# Side-chain swaps in a minibinder against TsaE

The target was the tRNA threonylcarbamoyladenosine biosynthesis protein TsaE from Geobacteraceae.

Target sequence: MKELISESNMSTFECGLKLGELLAPGDFVALVGELGAGKTQFVKGIAQGLCVSSDEPVCSPSYTILNIHQGRIPLYHFDLYRLADARQVSELGFDEYFFGTGAAVVEWADRLGSLLPQDNLTVFFNVESAERRKLCFQPTGSRSSELLRRLAAVLP

Starting binder, 64 residues: DRRRRRRQQAQQALEILAKILRRAIAINERNEREGDEERRPLYQGIAILIFYQIHIIPLPLARQ

All structures and binding outcomes were predicted by computation, and none was measured.

## Trial 1: Q9->M, I20->M and L42->T

Weaker binding was computed for Q9->M, I20->M and L42->T. Binder Q9 had hydrogen-bonded to the backbone of target G71 and rested against P74, while I20 met the target's F94 and Y97, and L42 its L83. Methionine cannot reproduce that hydrogen bond, and threonine offers less nonpolar surface than leucine. The variant could not be placed reliably, however, and no single swap could be blamed. The starting design remained the incumbent.

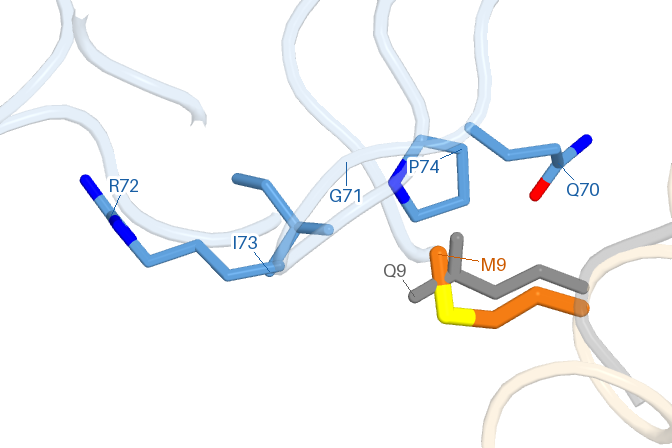
Q9->M near target Q70, G71 and P74, with the old side chain gray, the new one orange and target residues blue. In every panel, a dashed line is a polar contact in that particular model; some don't hold up in repeat predictions, and the text doesn't count them.

## Trial 2: R23->L

With R23->L made, the binder was predicted to grip far more loosely than the incumbent. In the binder's first helix, R23 had formed a salt bridge with target E96 and both packed against L92 and hydrogen-bonded to its backbone. Leucine can supply only packing, which suggested that the polar tip mattered, although the variant's position was uncertain. The arginine stayed.

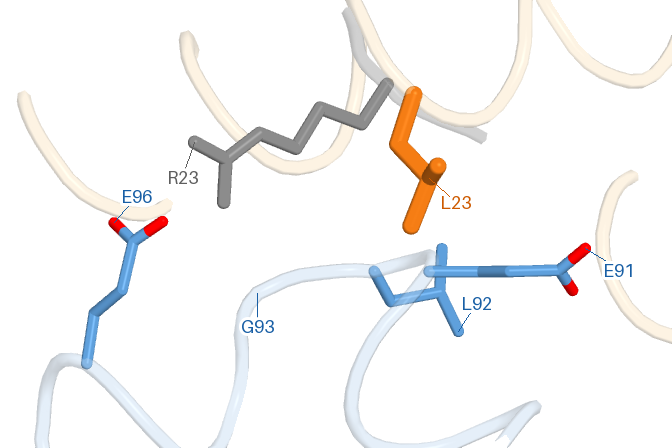
R23->L laid onto the earlier design's pose, near target L92 and E96.

## Trial 3: R39->Q

The R39->Q variant was a keeper, predicted to bind better. On the binder's second helix, R39 had paired with target E91 but also lay close to the positively charged R87. Neutral glutamine hydrogen-bonded to target Q88 instead. Relief from repulsion, together with the new bond, probably outweighed losing the salt bridge and a bond from binder R5 to the backbone of target R72.

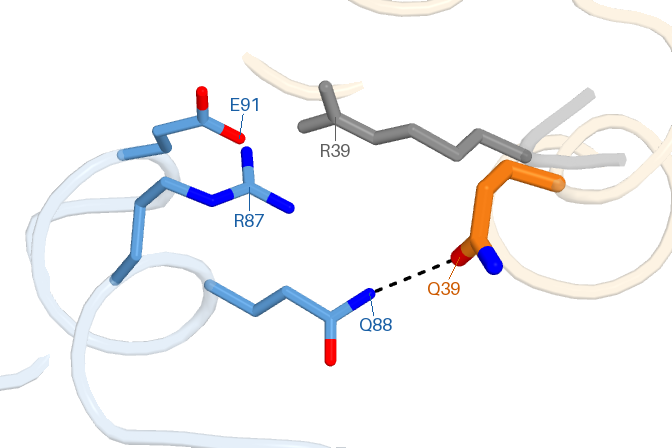
R39->Q beside target R87, Q88 and E91.

## Trial 4: R23->Y

Swapping in R23->Y left a far weaker binder in the prediction, and the swap was discarded. No dependable model of the complex emerged. Tyrosine can donate a hydrogen bond but, like leucine, has no positive charge for target E96. Both results pointed to a need for arginine's charge and flexible reach.

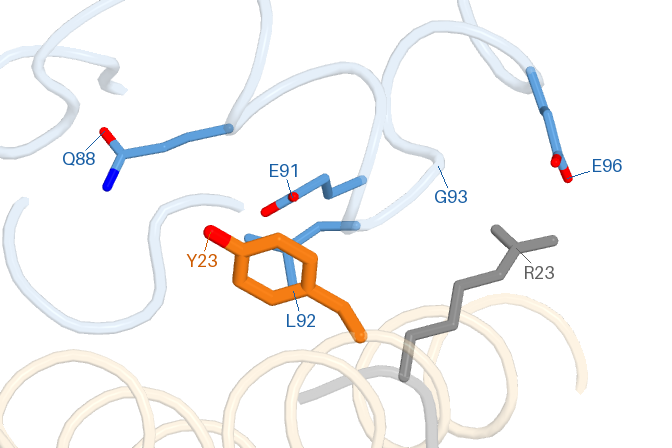
R23->Y superimposed on the earlier design's pose, near target E91, L92 and E96.

## Trial 5: A24->G, R30->K and I46->V

Under A24->G, R30->K and I46->V, the modelled interaction was disfavoured, and the incumbent stood. Binder A24 had grazed target L92, R30 had formed a salt bridge with E91, and I46 had leaned on I65. Glycine tends to destabilise helices, while lysine and valine shorten their respective side chains. Any of these could have contributed, since the variant's placement was unresolved.

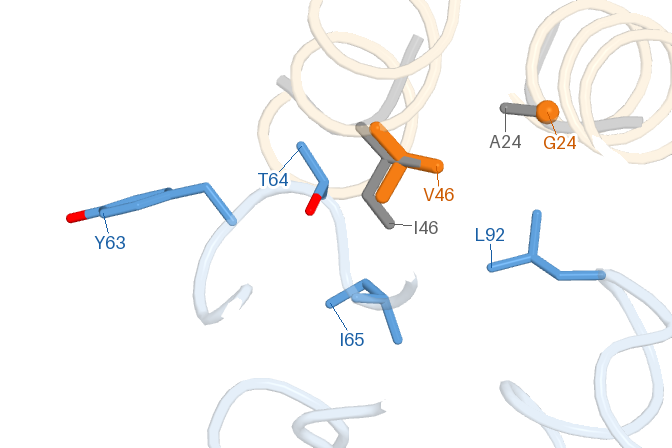
I46->V and A24->G with target Y63, T64, I65 and L92.

## Trial 6: I50->T

Tighter binding was computed for I50->T, which was carried forward. The isoleucine, in the binder's second helix, had only brushed target T64, and threonine made no persistent contact. A small polar residue may have suited this marginal position, but the contacts did not explain the gain.

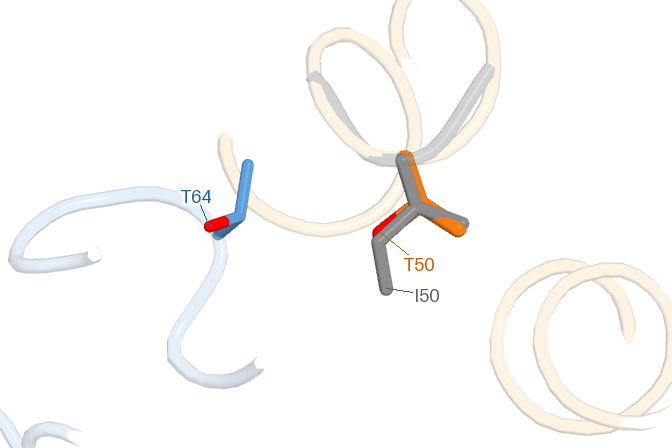
I50->T near target T64.

## Trial 7: Y43->F

Once Y43->F was made, the predicted grip was looser than the incumbent's, so tyrosine stayed. Binder Y43 had hydrogen-bonded to target Q88 and E91 while lying against L92. Phenylalanine packed against Q88 and L92, and binder I46 also reached L92. In this background, the added packing apparently did not repay the loss of the hydroxyl's bonds.

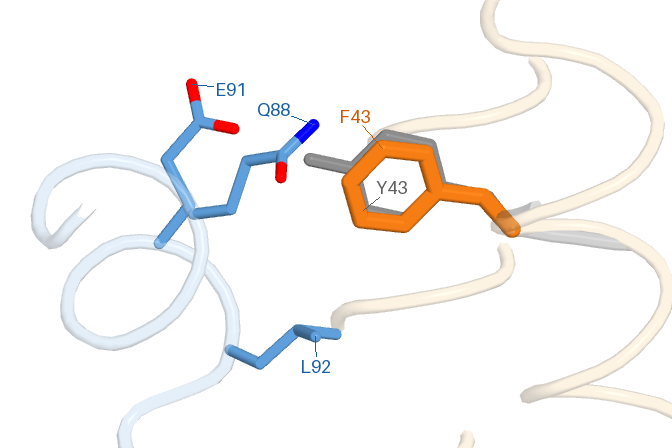
Y43->F beside target Q88, E91 and L92.

## Trial 8: Q9->L, A10->R, I20->L and A24->V

The variant with Q9->L, A10->R, I20->L and A24->V was predicted to bind worse and was dropped. Binder L9 kept target P74 but lost Q70 and the bond to G71, and position 10 lost its backbone hydrogen bond to Q70. L20 added target L92 to its contact with F94, while V24 still only skimmed L92.

Elsewhere, binder K19 gained a salt bridge with target E96, but R6 let go of C51 and G71, and I27 of L92. The losses along the first helix may have outweighed the gains, though no swap was isolated.

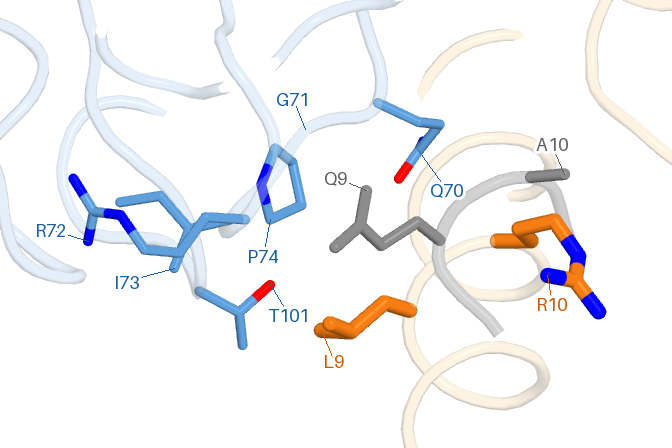
Q9->L and A10->R near target Q70, G71 and P74.

## Trial 9: I46->D and T50->I

Introducing I46->D and T50->I gave a far weaker predicted binder, with no trustworthy placement, and neither was kept. Restoring isoleucine at binder position 50 undid an earlier gain. The larger cost plausibly came from putting a charged aspartate, which favours water, where I46 had met the hydrophobic target I65.

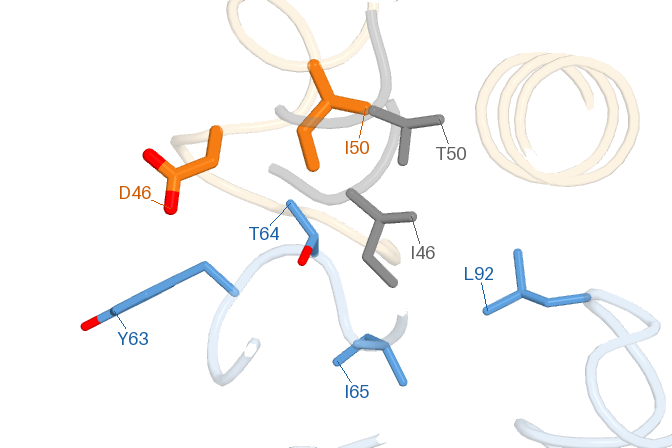
I46->D and T50->I laid onto the earlier design's pose, near target Y63, T64 and I65.

## Trial 10: L17->F, D36->N and G45->N

With L17->F, D36->N and G45->N, the modelled interaction was favoured, and this variant became the incumbent. Binder L17 had touched target I68, and the larger phenylalanine also covered L66 on the same strand. N36, in the binder's loop, stayed clear of the target, while N45 newly grazed target Y63. Broader hydrophobic packing was a plausible cause, but replacing a helical glycine might also have helped.

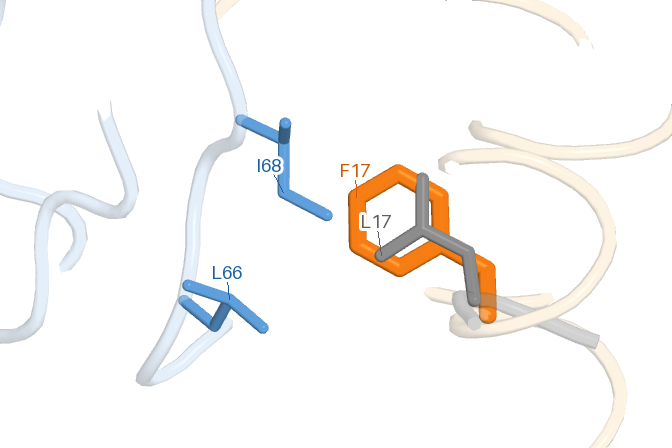
L17->F against target L66 and I68.

## Trial 11: Q9->A, A10->G, I16->E and I46->G

Far weaker binding was computed for Q9->A, A10->G, I16->E and I46->G, and the set was rejected. Binder I16 had nestled against target I68, Y76 and Y97, a largely nonpolar patch ill suited to glutamate. The other swaps removed side-chain atoms facing target Q70, P74 and I65 and put glycine into both helices. Without a reliable pose, these liabilities could not be separated.

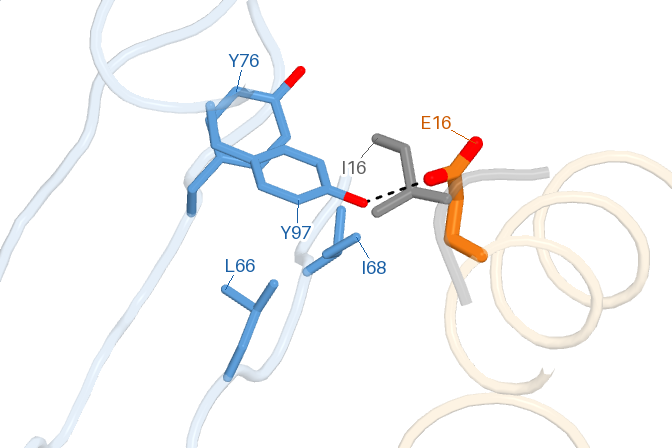
I16->E among target L66, I68, Y76 and Y97.

## Trial 12: Q9->E and L49->A

After Q9->E and L49->A, the binder was expected to grip more tightly than the incumbent, and both were retained. Binder E9 kept target Q70 but gave up P74 and the bond to G71, which was evidently dispensable. A49 still met target Y63 and T64, and binder L42 and N45 now packed against Y63.

The smaller alanine may have let the second helix settle around that ring. The predicted gain came despite binder R6 losing target C51 and Q70, and A13 loosening against I68.

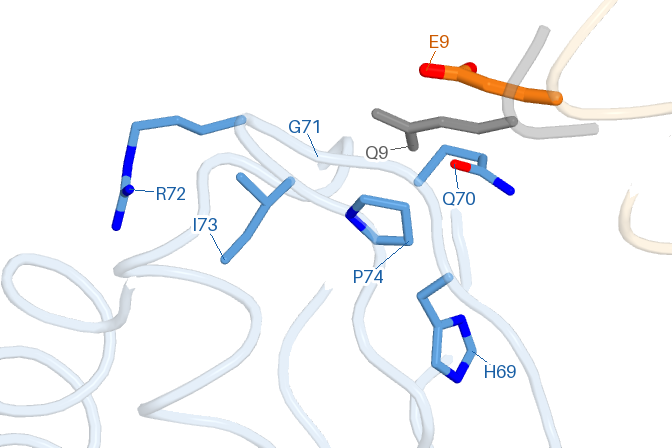
Q9->E near target Q70, G71 and P74.

## Trial 13: E9->M, I16->T, I20->E and T50->Y

The variant carrying E9->M, I16->T, I20->E and T50->Y was dropped, being predicted to bind far worse. It had no well-defined pose. Binder I16 had packed against target I68 and Y97, and I20 against F94, so polar replacements probably spoiled this hydrophobic seam. Methionine beside target Q70 and a bulky tyrosine near T64 could also have contributed.

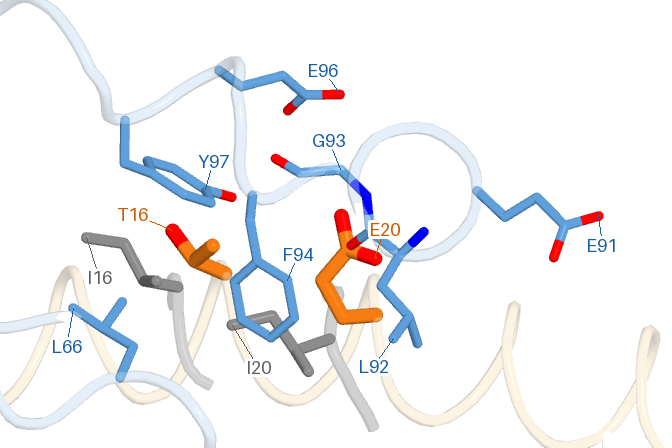
I16->T and I20->E superimposed on the earlier design's pose, near target F94, E96 and Y97.

## Trial 14: R4->E, A13->E, Y43->F and P58->E

Swapping in R4->E, A13->E, Y43->F and P58->E produced a stronger predicted binder and a new incumbent. Where binder A13 had scarcely reached target I68, glutamate lay against it and hydrogen-bonded to Q70. F43 again traded hydrogen bonds for packing against target Q88 and L92. E4 and E58 made no lasting contact, and binder R5, L42 and Q53 lost contacts with target G71, L83 and T64, respectively.

Because Y43->F alone had been unfavourable, its companions probably carried it, perhaps through E13's contacts or the replacement of a helical proline.

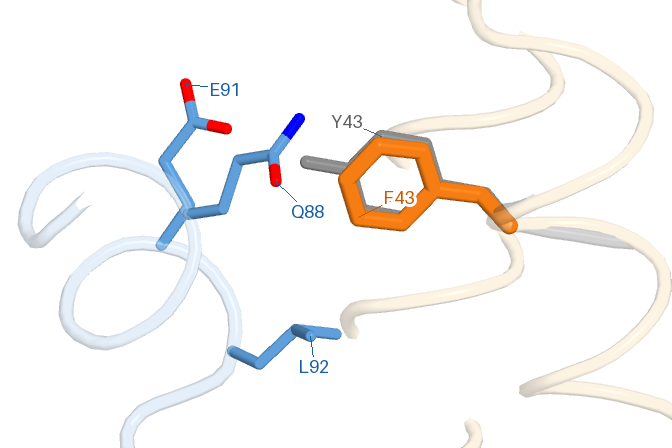
Y43->F with target Q88, E91 and L92.

## Trial 15: I20->V and L61->I

Under I20->V and L61->I, the modelled interaction was essentially unaffected, and the incumbent remained. Binder V20 still reached target F94, suggesting that a smaller branched hydrophobe sufficed. Position 61 stayed off the interface, and binder I16 lost target Y76 without evident cost.

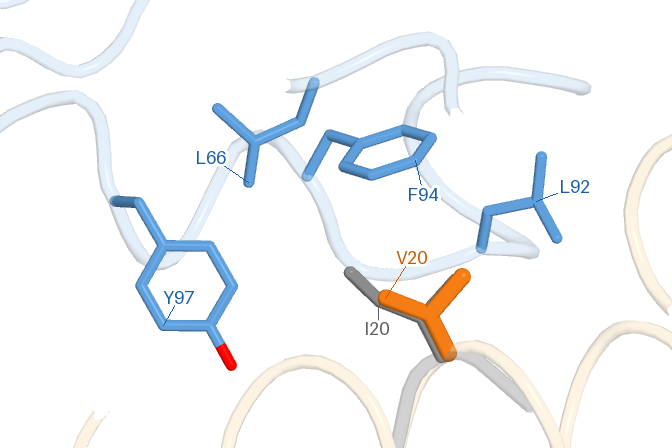
I20->V near target L92, F94 and Y97.

## Trial 16: I27->V, R30->K, F43->Y and A49->S

About the same binding was computed for I27->V, R30->K, F43->Y and A49->S, so none was adopted. Binder V27 kept target E91 but lost L92, and K30 shed both the salt bridge with E91 and the unfavourable proximity to R87. Y43 restored hydrogen bonds to target Q88 and E91, and S49 preserved packing against Y63 and T64. Binder R23 lost its bond to the backbone of target L92. Gains and losses may have cancelled.

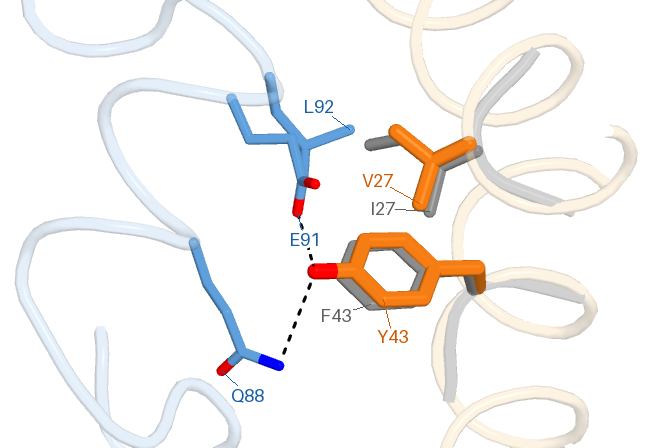
F43->Y and I27->V beside target Q88, E91 and L92.

## Trial 17: L42->Y

Once L42->Y was made, the predicted grip was looser than the incumbent's, and leucine stayed. Binder L42 had rested against target Y63, whereas tyrosine lay against R82 and A84. Binder I16 also lost target Y76, and R23 lost G93. The larger ring probably fitted poorly beside Y63, and its new neighbours did not compensate.

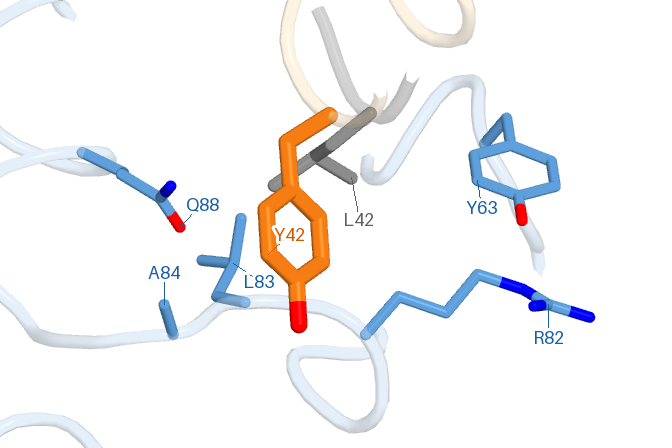
L42->Y among target Y63, R82 and A84.

## The final design

The best design came from trial 14, with a confidently modelled interface and far better predicted binding than the start. It carried R4->E, Q9->E, A13->E, L17->F, D36->N, R39->Q, Y43->F, G45->N, L49->A, I50->T and P58->E.

Final binder: DRRERRRQEAQQELEIFAKILRRAIAINERNEREGNEEQRPLFQNIAIATFYQIHIIELPLARQ

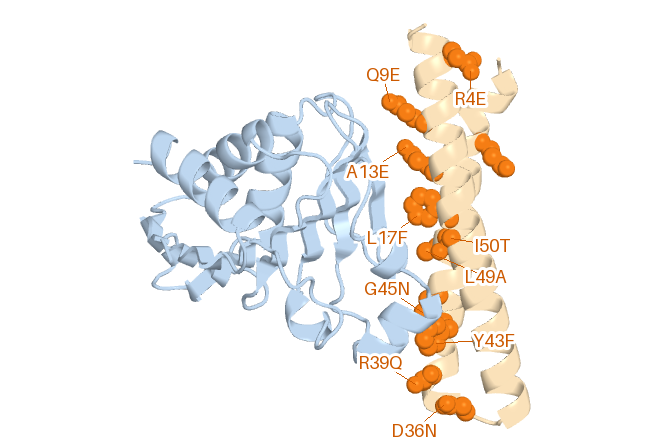
The final complex, with the target pale blue, the binder pale orange and side chains that differ from the start as orange spheres.

## What the predictions favoured

On the first helix, the predictions favoured hydrophobic side chains at binder positions 16, 17 and 20, covering target L66, I68, Y76, F94 and Y97, with I27 beside L92. Glutamates at 9 and 13 suited target Q70, although neither was tested alone. The clearest requirement was binder R23 opposite target E96 and the backbone of L92, whereas R30 appeared more negotiable.

On the second helix, the favoured arrangement surrounded target Y63 with L42, N45, I46 and a small residue at 49, with I46 also covering I65. Position 43 accepted either aromatic residue against target Q88 and L92, though tyrosine was preferred in the only direct comparison. Neutral, polar residues were favoured at 39 and 50.

The predictions argued against leucine or tyrosine at binder position 23, arginine at 39 beside target R87, and tyrosine at 42. On the less direct evidence of combined swaps, they also disfavoured polar or charged residues at 16, 20 and 46, and new glycines within the helices.